Designing a minibinder against a putative bacterial sensory regulator

Our target is a putative sensory transduction regulator from the bacterial order Oceanospirillales, and the sequence here may be just one domain of it. The site is a patchwork of loops, strands and short stretches of helix, where acidic side chains lie among hydrophobic ones and exposed backbone offers hydrogen bonds.

The target sequence is: MHDLLVPDIALVEKWLGEAGYESYICDQCSGLHISALQSSEGVLDSRLFVEPWGLMFTTELDLRTSAVLAVSADMPRLNMSFPTLKLFVNTPDEATPMLMASSSLLTTQGVTVAQFHEYFGVAMETVRQLMQECQQMQFLYLGEEPLLSAEPEEGAKHSYH

We start from this 87-residue minibinder: NPRPESAPKKRLRKLLERMLEFAEAKAGENNPFAEALQGDSPLGRMYRYMLENPDASDEEMAAAQAFFFRYIGENLGEAGPEFILFL

Folding the sequences together gives this model.
């Protein structure tokens, strides 16, 4: 099927399902939550939005507060290294800081299902590569540190008492 | 297939975990954050309420997070900014 379509949210949900991506709509927002990313500890939220102009895929990564300055200083390099993503730091007053990763597809002239799958497949792969780099550099708050990756937490906590 | 943890639930869960970790790290140091969390303060009462109510709505969880950030920023002296850097 090579039809050019301007997809609505129902068609995008169908295309995601055909490619094997679980998604869901919650009653709090208008986006399709991406289950695989949403289940990751370092991801606060991951959504695909259907806008009048096209599709916007946004993932919010949970930054350690101590990493904000380093990530912000490194932002030009990060954007060059991940050219299919728009990256920026968001520091709201009443939440932990976030690294926002966004990618868009313009759809007003129509897209094929094959173009959608390429867009979203690349977006998913690129977000996963970004997450891996952020985790390696310890930019993300992951809740618990693995026992084998750092000095024992019990010793560190005890030394603060 | 159960849905993944919602963003408000995940944010609050991670915040509560870090609050406990910070308070435990400061136990015995006469730290206002640890005393507030463990004692009978608005911070401690909300913390325990949220632990006891894991089925709270996403709206309630988001409101609890906002309360925690405001209270910690306004009421714990230097321990507040110290906790923010700990996060």
């Amino acid at each position: 099927m090579h039809d050019l379509l301007v997809p609505d949210i129902a068609l995008v949900e169908k295309w995601l399902g055909e490619a094997g991506y679980e998604s869901y709509i919650c009653d709090q927002c208008s986006g399709l939550h991406i289950s695989a990313l949403q289940s990751s500890e370092g991801v606060l939220d991951s959504r695909l939005f259907v806008e009048p102009w096209g599709l916007m895929f946004t993932t919010e990564l949970d930054l350690r507060t101590s990493a904000v300055l380093a990530v912000s200083a490194d932002m030009p390099r990060l954007n060059m290294s991940f050219p299919t993503l728009k990256l920026f730091v968001n520091t709201p007053d009443e939440a932990t800081p976030m690294l926002m990763a966004s990618s868009s597809l313009l759809t007003t002239q129509g897209v094929t299902v094959a173009q959608f799958h390429e867009y979203f497949g690349v977006a998913m792969e690129t977000v996963r590569q970004l997450m891996q780099e952020c985790q390696q550099m310890q930019f993300l708050y992951l809740g618990e540190e693995p026992l084998l990756s750092a000095e024992p937490e019990e010793g560190a906590k005890h030394s603060y008492h | 297939n159960p849905r993944p943890e919602s963003a408000p639930k995940k944010r609050l869960r991670k915040l509560l975990e870090r609050m406990l970790e910070f308070a435990e790290a400061k136990a015995g140091e006469n730290n206002p954050f640890a005393e507030a969390l463990q004692g009978d303060s608005p911070l401690g009462r909300m913390y325990r309420y949220m632990l006891e109510n894991p089925d709270a709505s996403d709206e309630e969880m988001a409101a609890a997070q906002a309360f925690f950030f405001r209270y910690i920023g306004e009421n714990l002296g230097e321990a507040g900014p110290e906790f923010i850097l700990f996060l």

Every structure and binding effect you will see is predicted by computation, and none is measured in a laboratory.

At the start, the binder's opening loop lies on the target's Y24. Its first helix runs past the target's L44, D45, D62 and Y141, its fourth helix meets the target's E94 and A95, and its fifth reaches the target's T65. All mutations are in the binder, and each variant is built on and compared with the best design so far, which I call the reference.

We begin with R11L, in the first helix, where the arginine packs against the target's L44 and forms a salt bridge with its E60. The variant comes out far behind in the prediction. The binder no longer settles into any reliable pose, so there are no new contacts to read. Leucine might suit a hydrophobic neighbor, but it cannot make hydrogen bonds with its side chain, and this spot probably needs a polar tip.

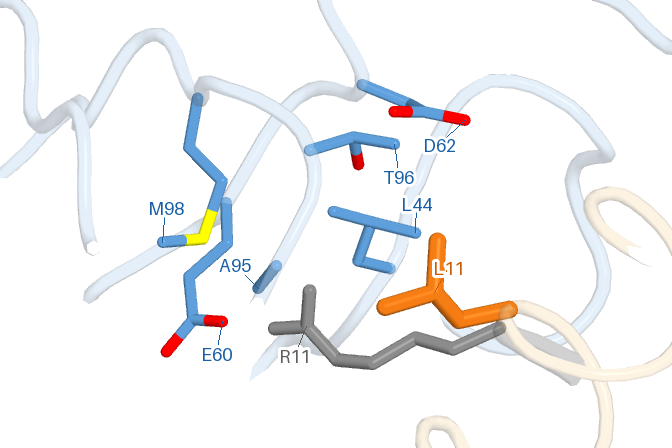
R11L, with the variant laid onto the earlier pose near the target's L44, E60 and T96; the old side chain is gray, the new one orange and the target's residues blue. Here and below, any dashes link polar atoms that lie close in one sampled model; the text follows the consensus of the predictions, so the two can differ.

Next is G73R, in the fourth helix, where glycine has no lasting contact with the target. The calculation favors this one. The arginine lies against the target's D93 and hydrogen bonds to its backbone. A long, positive side chain plausibly suits this acidic loop, and replacing glycine may also steady the helix. The gain comes even though the binder's R3 loses a hydrogen bond and its E21 approaches the like-charged target E144. G73R joins the reference.

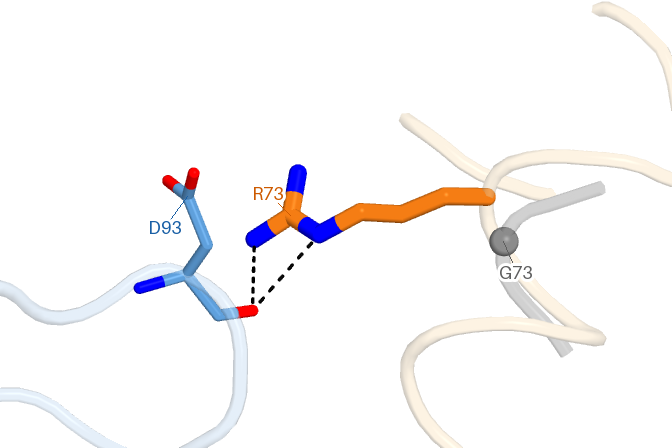
G73R beside the target's D93.

Now take K10R/L87I. The lysine, in the first helix, hydrogen bonds to the backbone of the target's Q38, S40 and V43, while the terminal leucine only grazes the target around T65. Together they fall far behind in the prediction. Arginine keeps those bonds and adds packing on the target's S39, and isoleucine stays peripheral, but the pose shifts and the binder's P4 leaves the target's Y24. That displacement may be the cost, though we cannot assign it to either mutation.

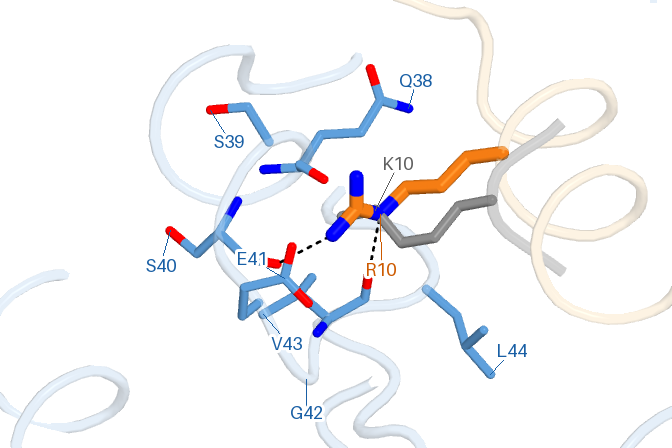
K10R beside the target's residues from Q38 to L44.

D58F changes a fourth-helix aspartate that rests against the target's Q28. It is disfavored by the calculation. Phenylalanine rests on the same glutamine and finds no additional partner. My inference is that a large hydrophobic ring has little to gain at this polar spot.

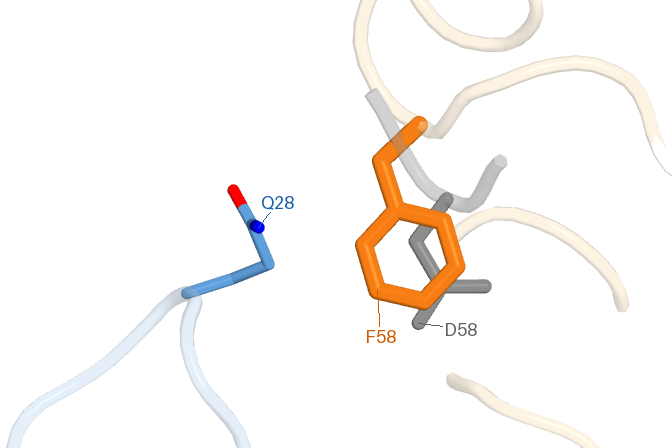
D58F beside the target's Q28.

With P54M we move to a loop proline that makes no sustained contact with the target. The variant comes out behind in the prediction. Methionine finds no steady partner either, yet contacts rearrange along the first helix, where the binder's R11 and R13 lose their salt bridges to the target's E60 and E41. Nothing local explains this, although the proline may help hold the binder's shape.

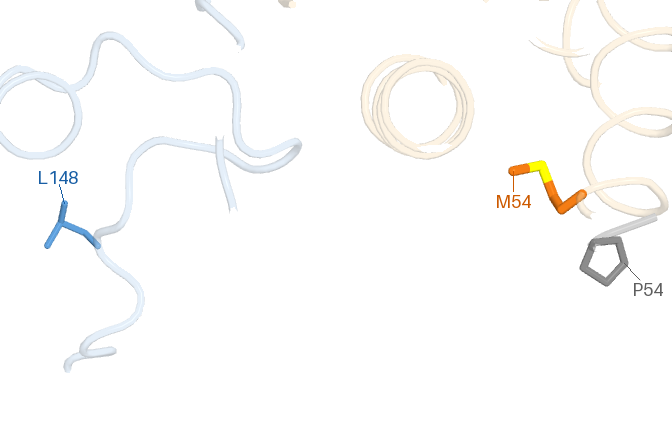
P54M, shown with the target's L148.

R3K alters the opening loop, where arginine packs on the target's Y24. The prediction is essentially unchanged. Lysine packs on the same tyrosine, which suggests that either long side chain can cover the ring. The reference keeps its arginine.

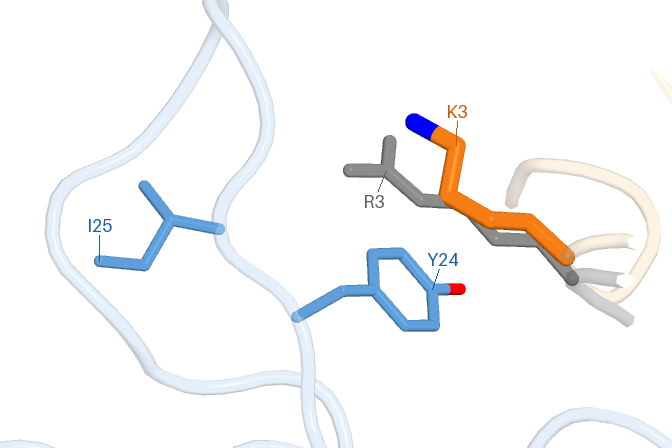
R3K beside the target's Y24 and I25.

Back in the first helix, R18Q replaces an arginine that packs on the target's Y141 and sits near another positive charge, the target's R64. The calculation disfavors the change. Glutamine removes that repulsion, keeps the packing and even hydrogen bonds to the tyrosine. However, the binder's K10, R13 and K14 lose polar contacts with the target's S40 and E41, and those losses may outweigh the local gain.

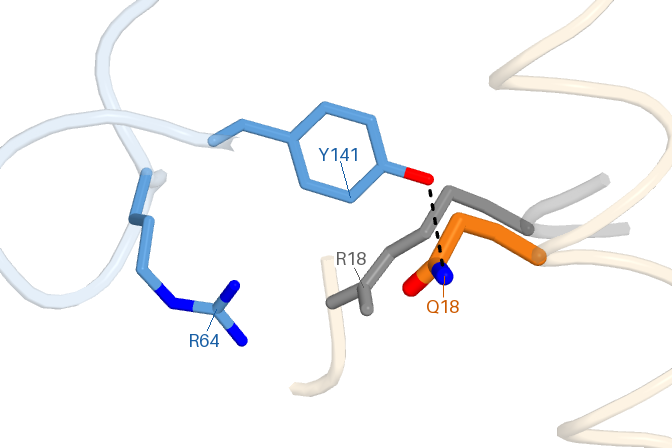
R18Q with the target's R64 and Y141.

Then comes E5P/K14R. The glutamate, in the opening loop, just brushes the target's Q38. The lysine, in the first helix, forms a salt bridge with the target's D62, packs on its Y141 and hydrogen bonds to the backbone of its E41 and Y141.

This pair comes out ahead in the prediction. Arginine keeps the salt bridge, packs against the target's D62, T96 and Y141, and now bonds to the backbone of its L63. The pose shifts: the binder's R3 regains its bond to the target's I25, and the binder's R11 trades the target's E60 for a bond to T96. Proline remains peripheral but may stiffen the loop, while arginine's broad tip may fit its surroundings better. We cannot divide the credit, and both mutations enter the reference.

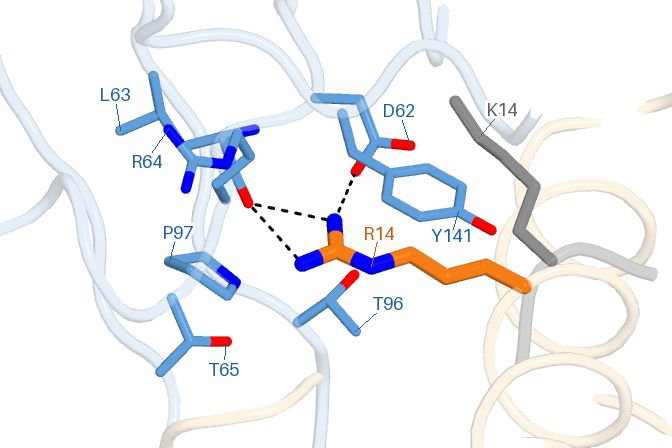
K14R among the target's D62, L63, T96 and Y141.

L87F revisits the terminal leucine, which lightly touches the target's T65, T96 and Y141. The calculation strongly disfavors it. Phenylalanine packs on the target's T96 and makes a backbone hydrogen bond to its T65. Meanwhile the binder's Q65 and F69 lose their hold on that same T96, and the binder's L85 leaves the target's S66. The ring seems to win its place at its neighbors' expense.

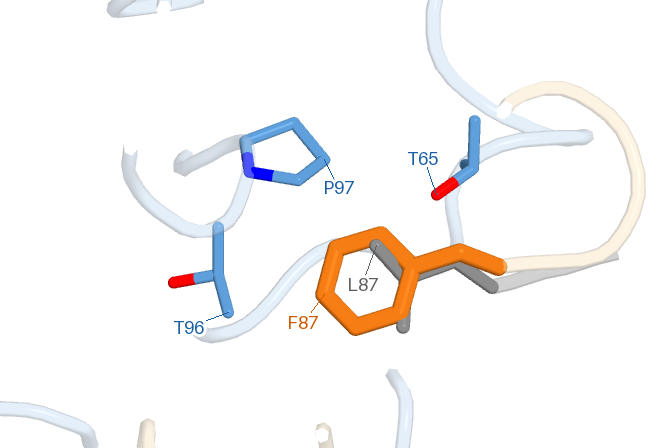
L87F beside the target's T65, T96 and P97.

R14K/R73A changes the arginine paired with the target's D62 and the one bonded to the backbone of its D93. In the prediction, this variant lands far behind. Lysine retains the salt bridge and the bond to the target's L63, but alanine makes no steady contact, and the binder's Q65 and L85 also lose contacts. Giving up the D93 bond is a plausible cause, given what G73R did alone, though the lysine may contribute.

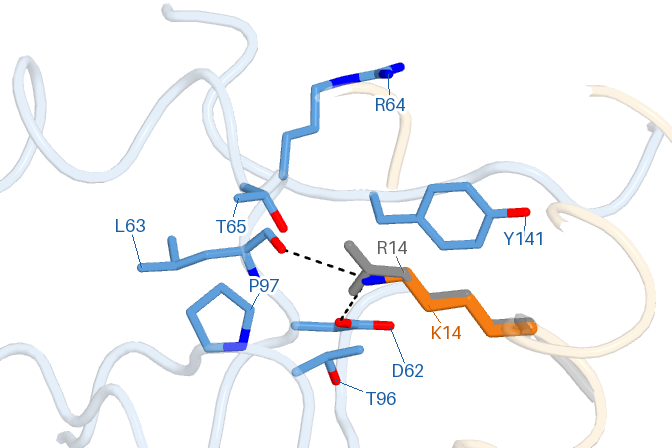
R14K among the target's D62, L63, T96 and Y141.

In F69M, the starting point is a fourth-helix phenylalanine lying across the target's E94, A95 and T96. The calculation finds little to choose between the two. Methionine still covers the target's E94 and A95, though not T96, and the binder's L85 slips off the target's S66. A sizable hydrophobic side chain appears sufficient here, and the reference stays as it is.

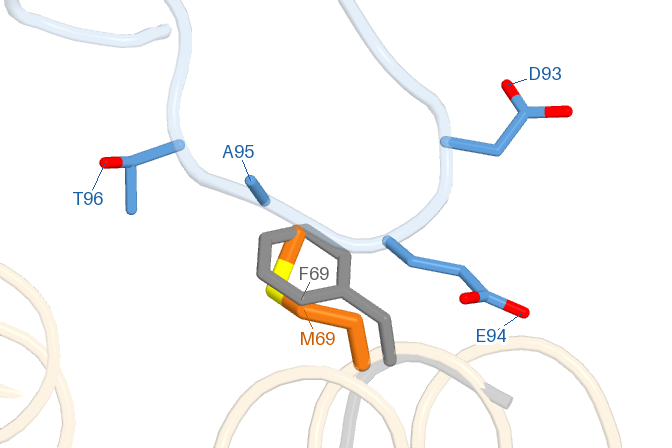
F69M beside the target's D93 to T96.

A7Y replaces a small first-helix residue that sits against the target's D45. It is heavily disfavored by the calculation. Tyrosine packs on the target's Q38 and D45 and makes a backbone hydrogen bond to the latter, but the pose moves. The binder's R3 and P4 abandon the target's Y24 for its M56 and C29. There is probably too little room for a ring in the original arrangement.

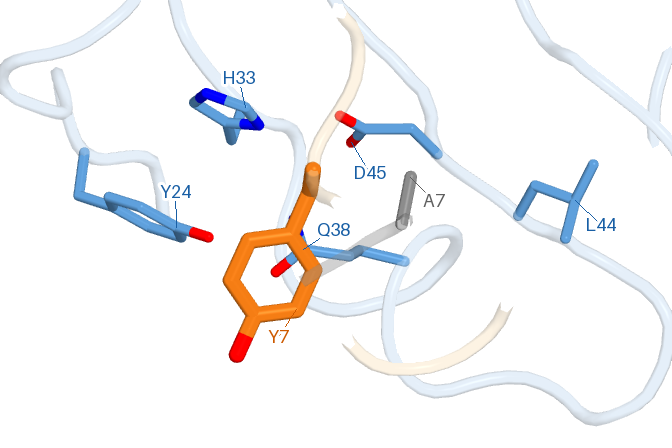
A7Y with the target's Y24, H33, Q38, L44 and D45.

Consider K10R/Q65E. The lysine now bonds to the backbone of the target's Q38 and V43 and packs on its L44. The glutamine, in the fourth helix, packs on the target's A95 and bonds to the backbone of its T96. The pair comes out well behind in the prediction, a large loss. Both new residues keep those contacts, and arginine adds a bond to the target's S40, but the binder's I84 and L85 release the target's T65 and S66. Glutamate may be unwelcome near an acidic loop. Still, K10R has now appeared in two poor pairs, so neither mutation is cleared.

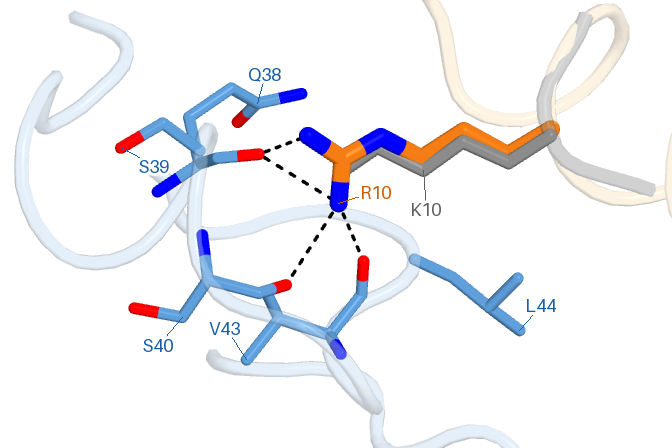
K10R beside the target's Q38, S39, S40, V43 and L44.

R11K/L87M changes the arginine that packs on the target's L44 and A95 and hydrogen bonds to its T96, along with the lightly touching terminal leucine. The calculation disfavors the combination. Lysine keeps only the L44 packing, methionine remains marginal, and the binder's Q65 and L85 lose contacts. Losing the bonds to T96 could explain this, but the lysine is not tested alone.

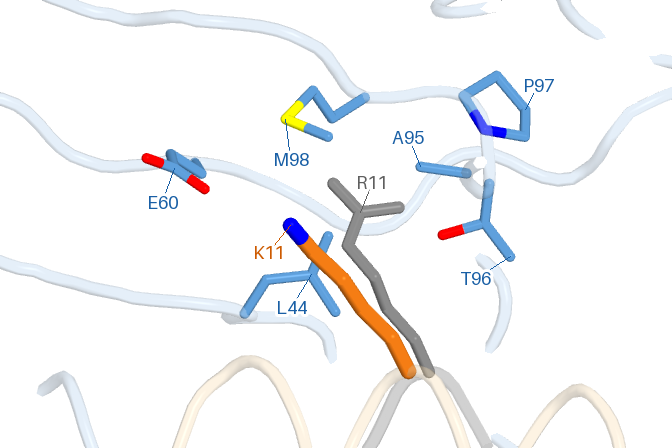
R11K with the target's L44, E60, A95 and T96.

A7K returns to the alanine against the target's D45. This variant trails the reference in the prediction. Lysine packs on the target's C26, H33 and D45, and makes a backbone hydrogen bond to D45, but no salt bridge. As with tyrosine, the pose shifts and the opening loop leaves the target's Y24. Size seems to matter more here than complementary charge.

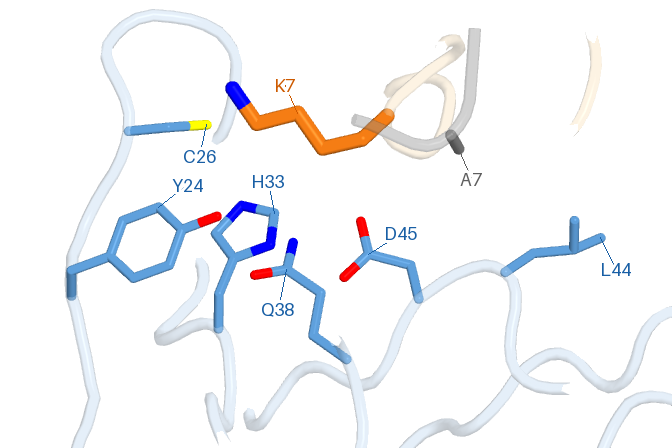
A7K with the target's Y24, C26, H33 and D45.

R11Q again replaces the arginine lying between the target's L44, A95 and T96. Here the variant comes out ahead in the prediction. Glutamine keeps the L44 packing and a hydrogen bond to T96, while giving up A95 and the bond to the T96 backbone. Positive charge is therefore dispensable. A compact polar side chain may simply fit better, supplying a bond that leucine cannot make and lysine did not. R11Q is carried forward.

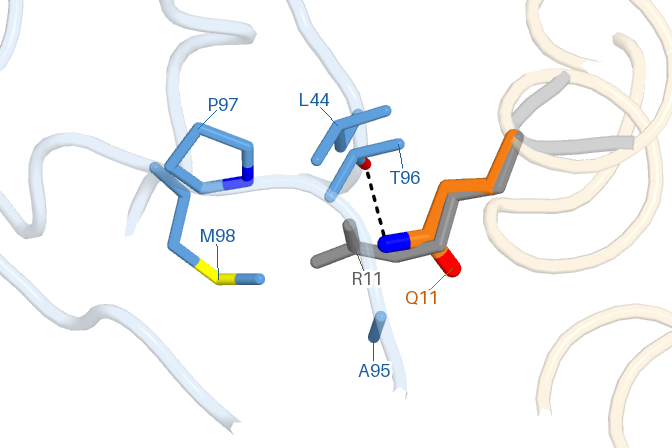
R11Q with the target's L44, A95, T96 and M98.

R14Y replaces the arginine that pairs with the target's D62, bonds to its L63 backbone and packs on its T96 and Y141. The calculation disfavors it by a wide margin. The binder adopts a different pose, with the tyrosine against the target's L69. Both lysine and arginine hold the salt bridge at this position, so the positive charge probably helps fix the binder's placement.

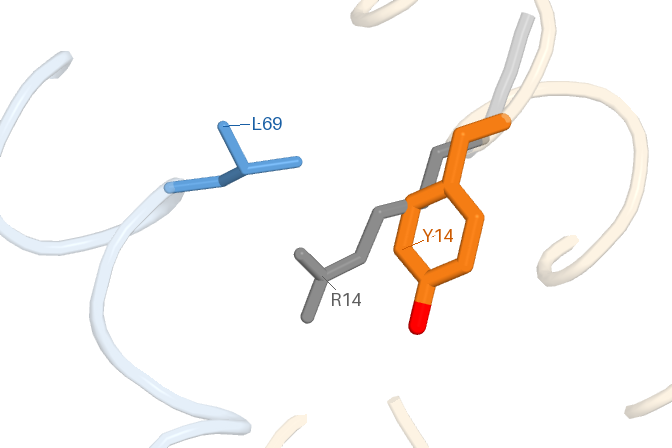
R14Y with the target's L69, the old binder laid onto the new pose.

The best design overall carries E5P/R11Q/K14R/G73R. It comes out far ahead of the starting design in the prediction, and its modelled interface is a confident one.

Its sequence is: NPRPPSAPKKQLRRLLERMLEFAEAKAGENNPFAEALQGDSPLGRMYRYMLENPDASDEEMAAAQAFFFRYIRENLGEAGPEFILFL

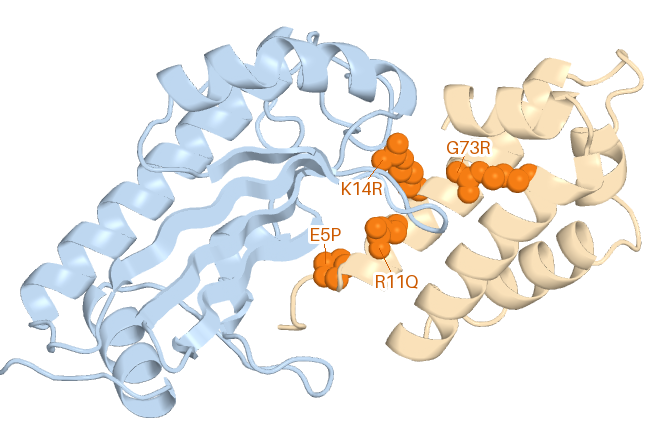
The whole final complex, with the target pale blue, the binder pale orange and the side chains that differ from the start as orange spheres.

So what does this target want from a binder? Along the first helix, the predictions favor a small residue at position 7 against the target's D45, and a compact polar glutamine at 11 between its L44 and T96. They favor a positive side chain at 14 for the target's D62, with arginine in the best design. Lysine at 10, bonding to target backbone, and arginine at 18, on the target's Y141, are best retained. In the opening loop, either arginine or lysine at 3 can join the binder's P4 on the target's Y24.

On the fourth helix, the predictions favor arginine at 73 reaching the target's D93, and accept phenylalanine or methionine at 69 over its E94 and A95. The best design also keeps its Q65 bonded to the target's T96, its R70 paired with the target's E94, and its I84 and L85 on the target's T65 and S66.

The predictions argue against bulk at 7, leucine at 11, aromatic rings at 14, 58 or 87, and methionine in place of the proline at 54. They also warn against judging a mutation by its own new contacts, since several variants gain locally while loosening the interface elsewhere.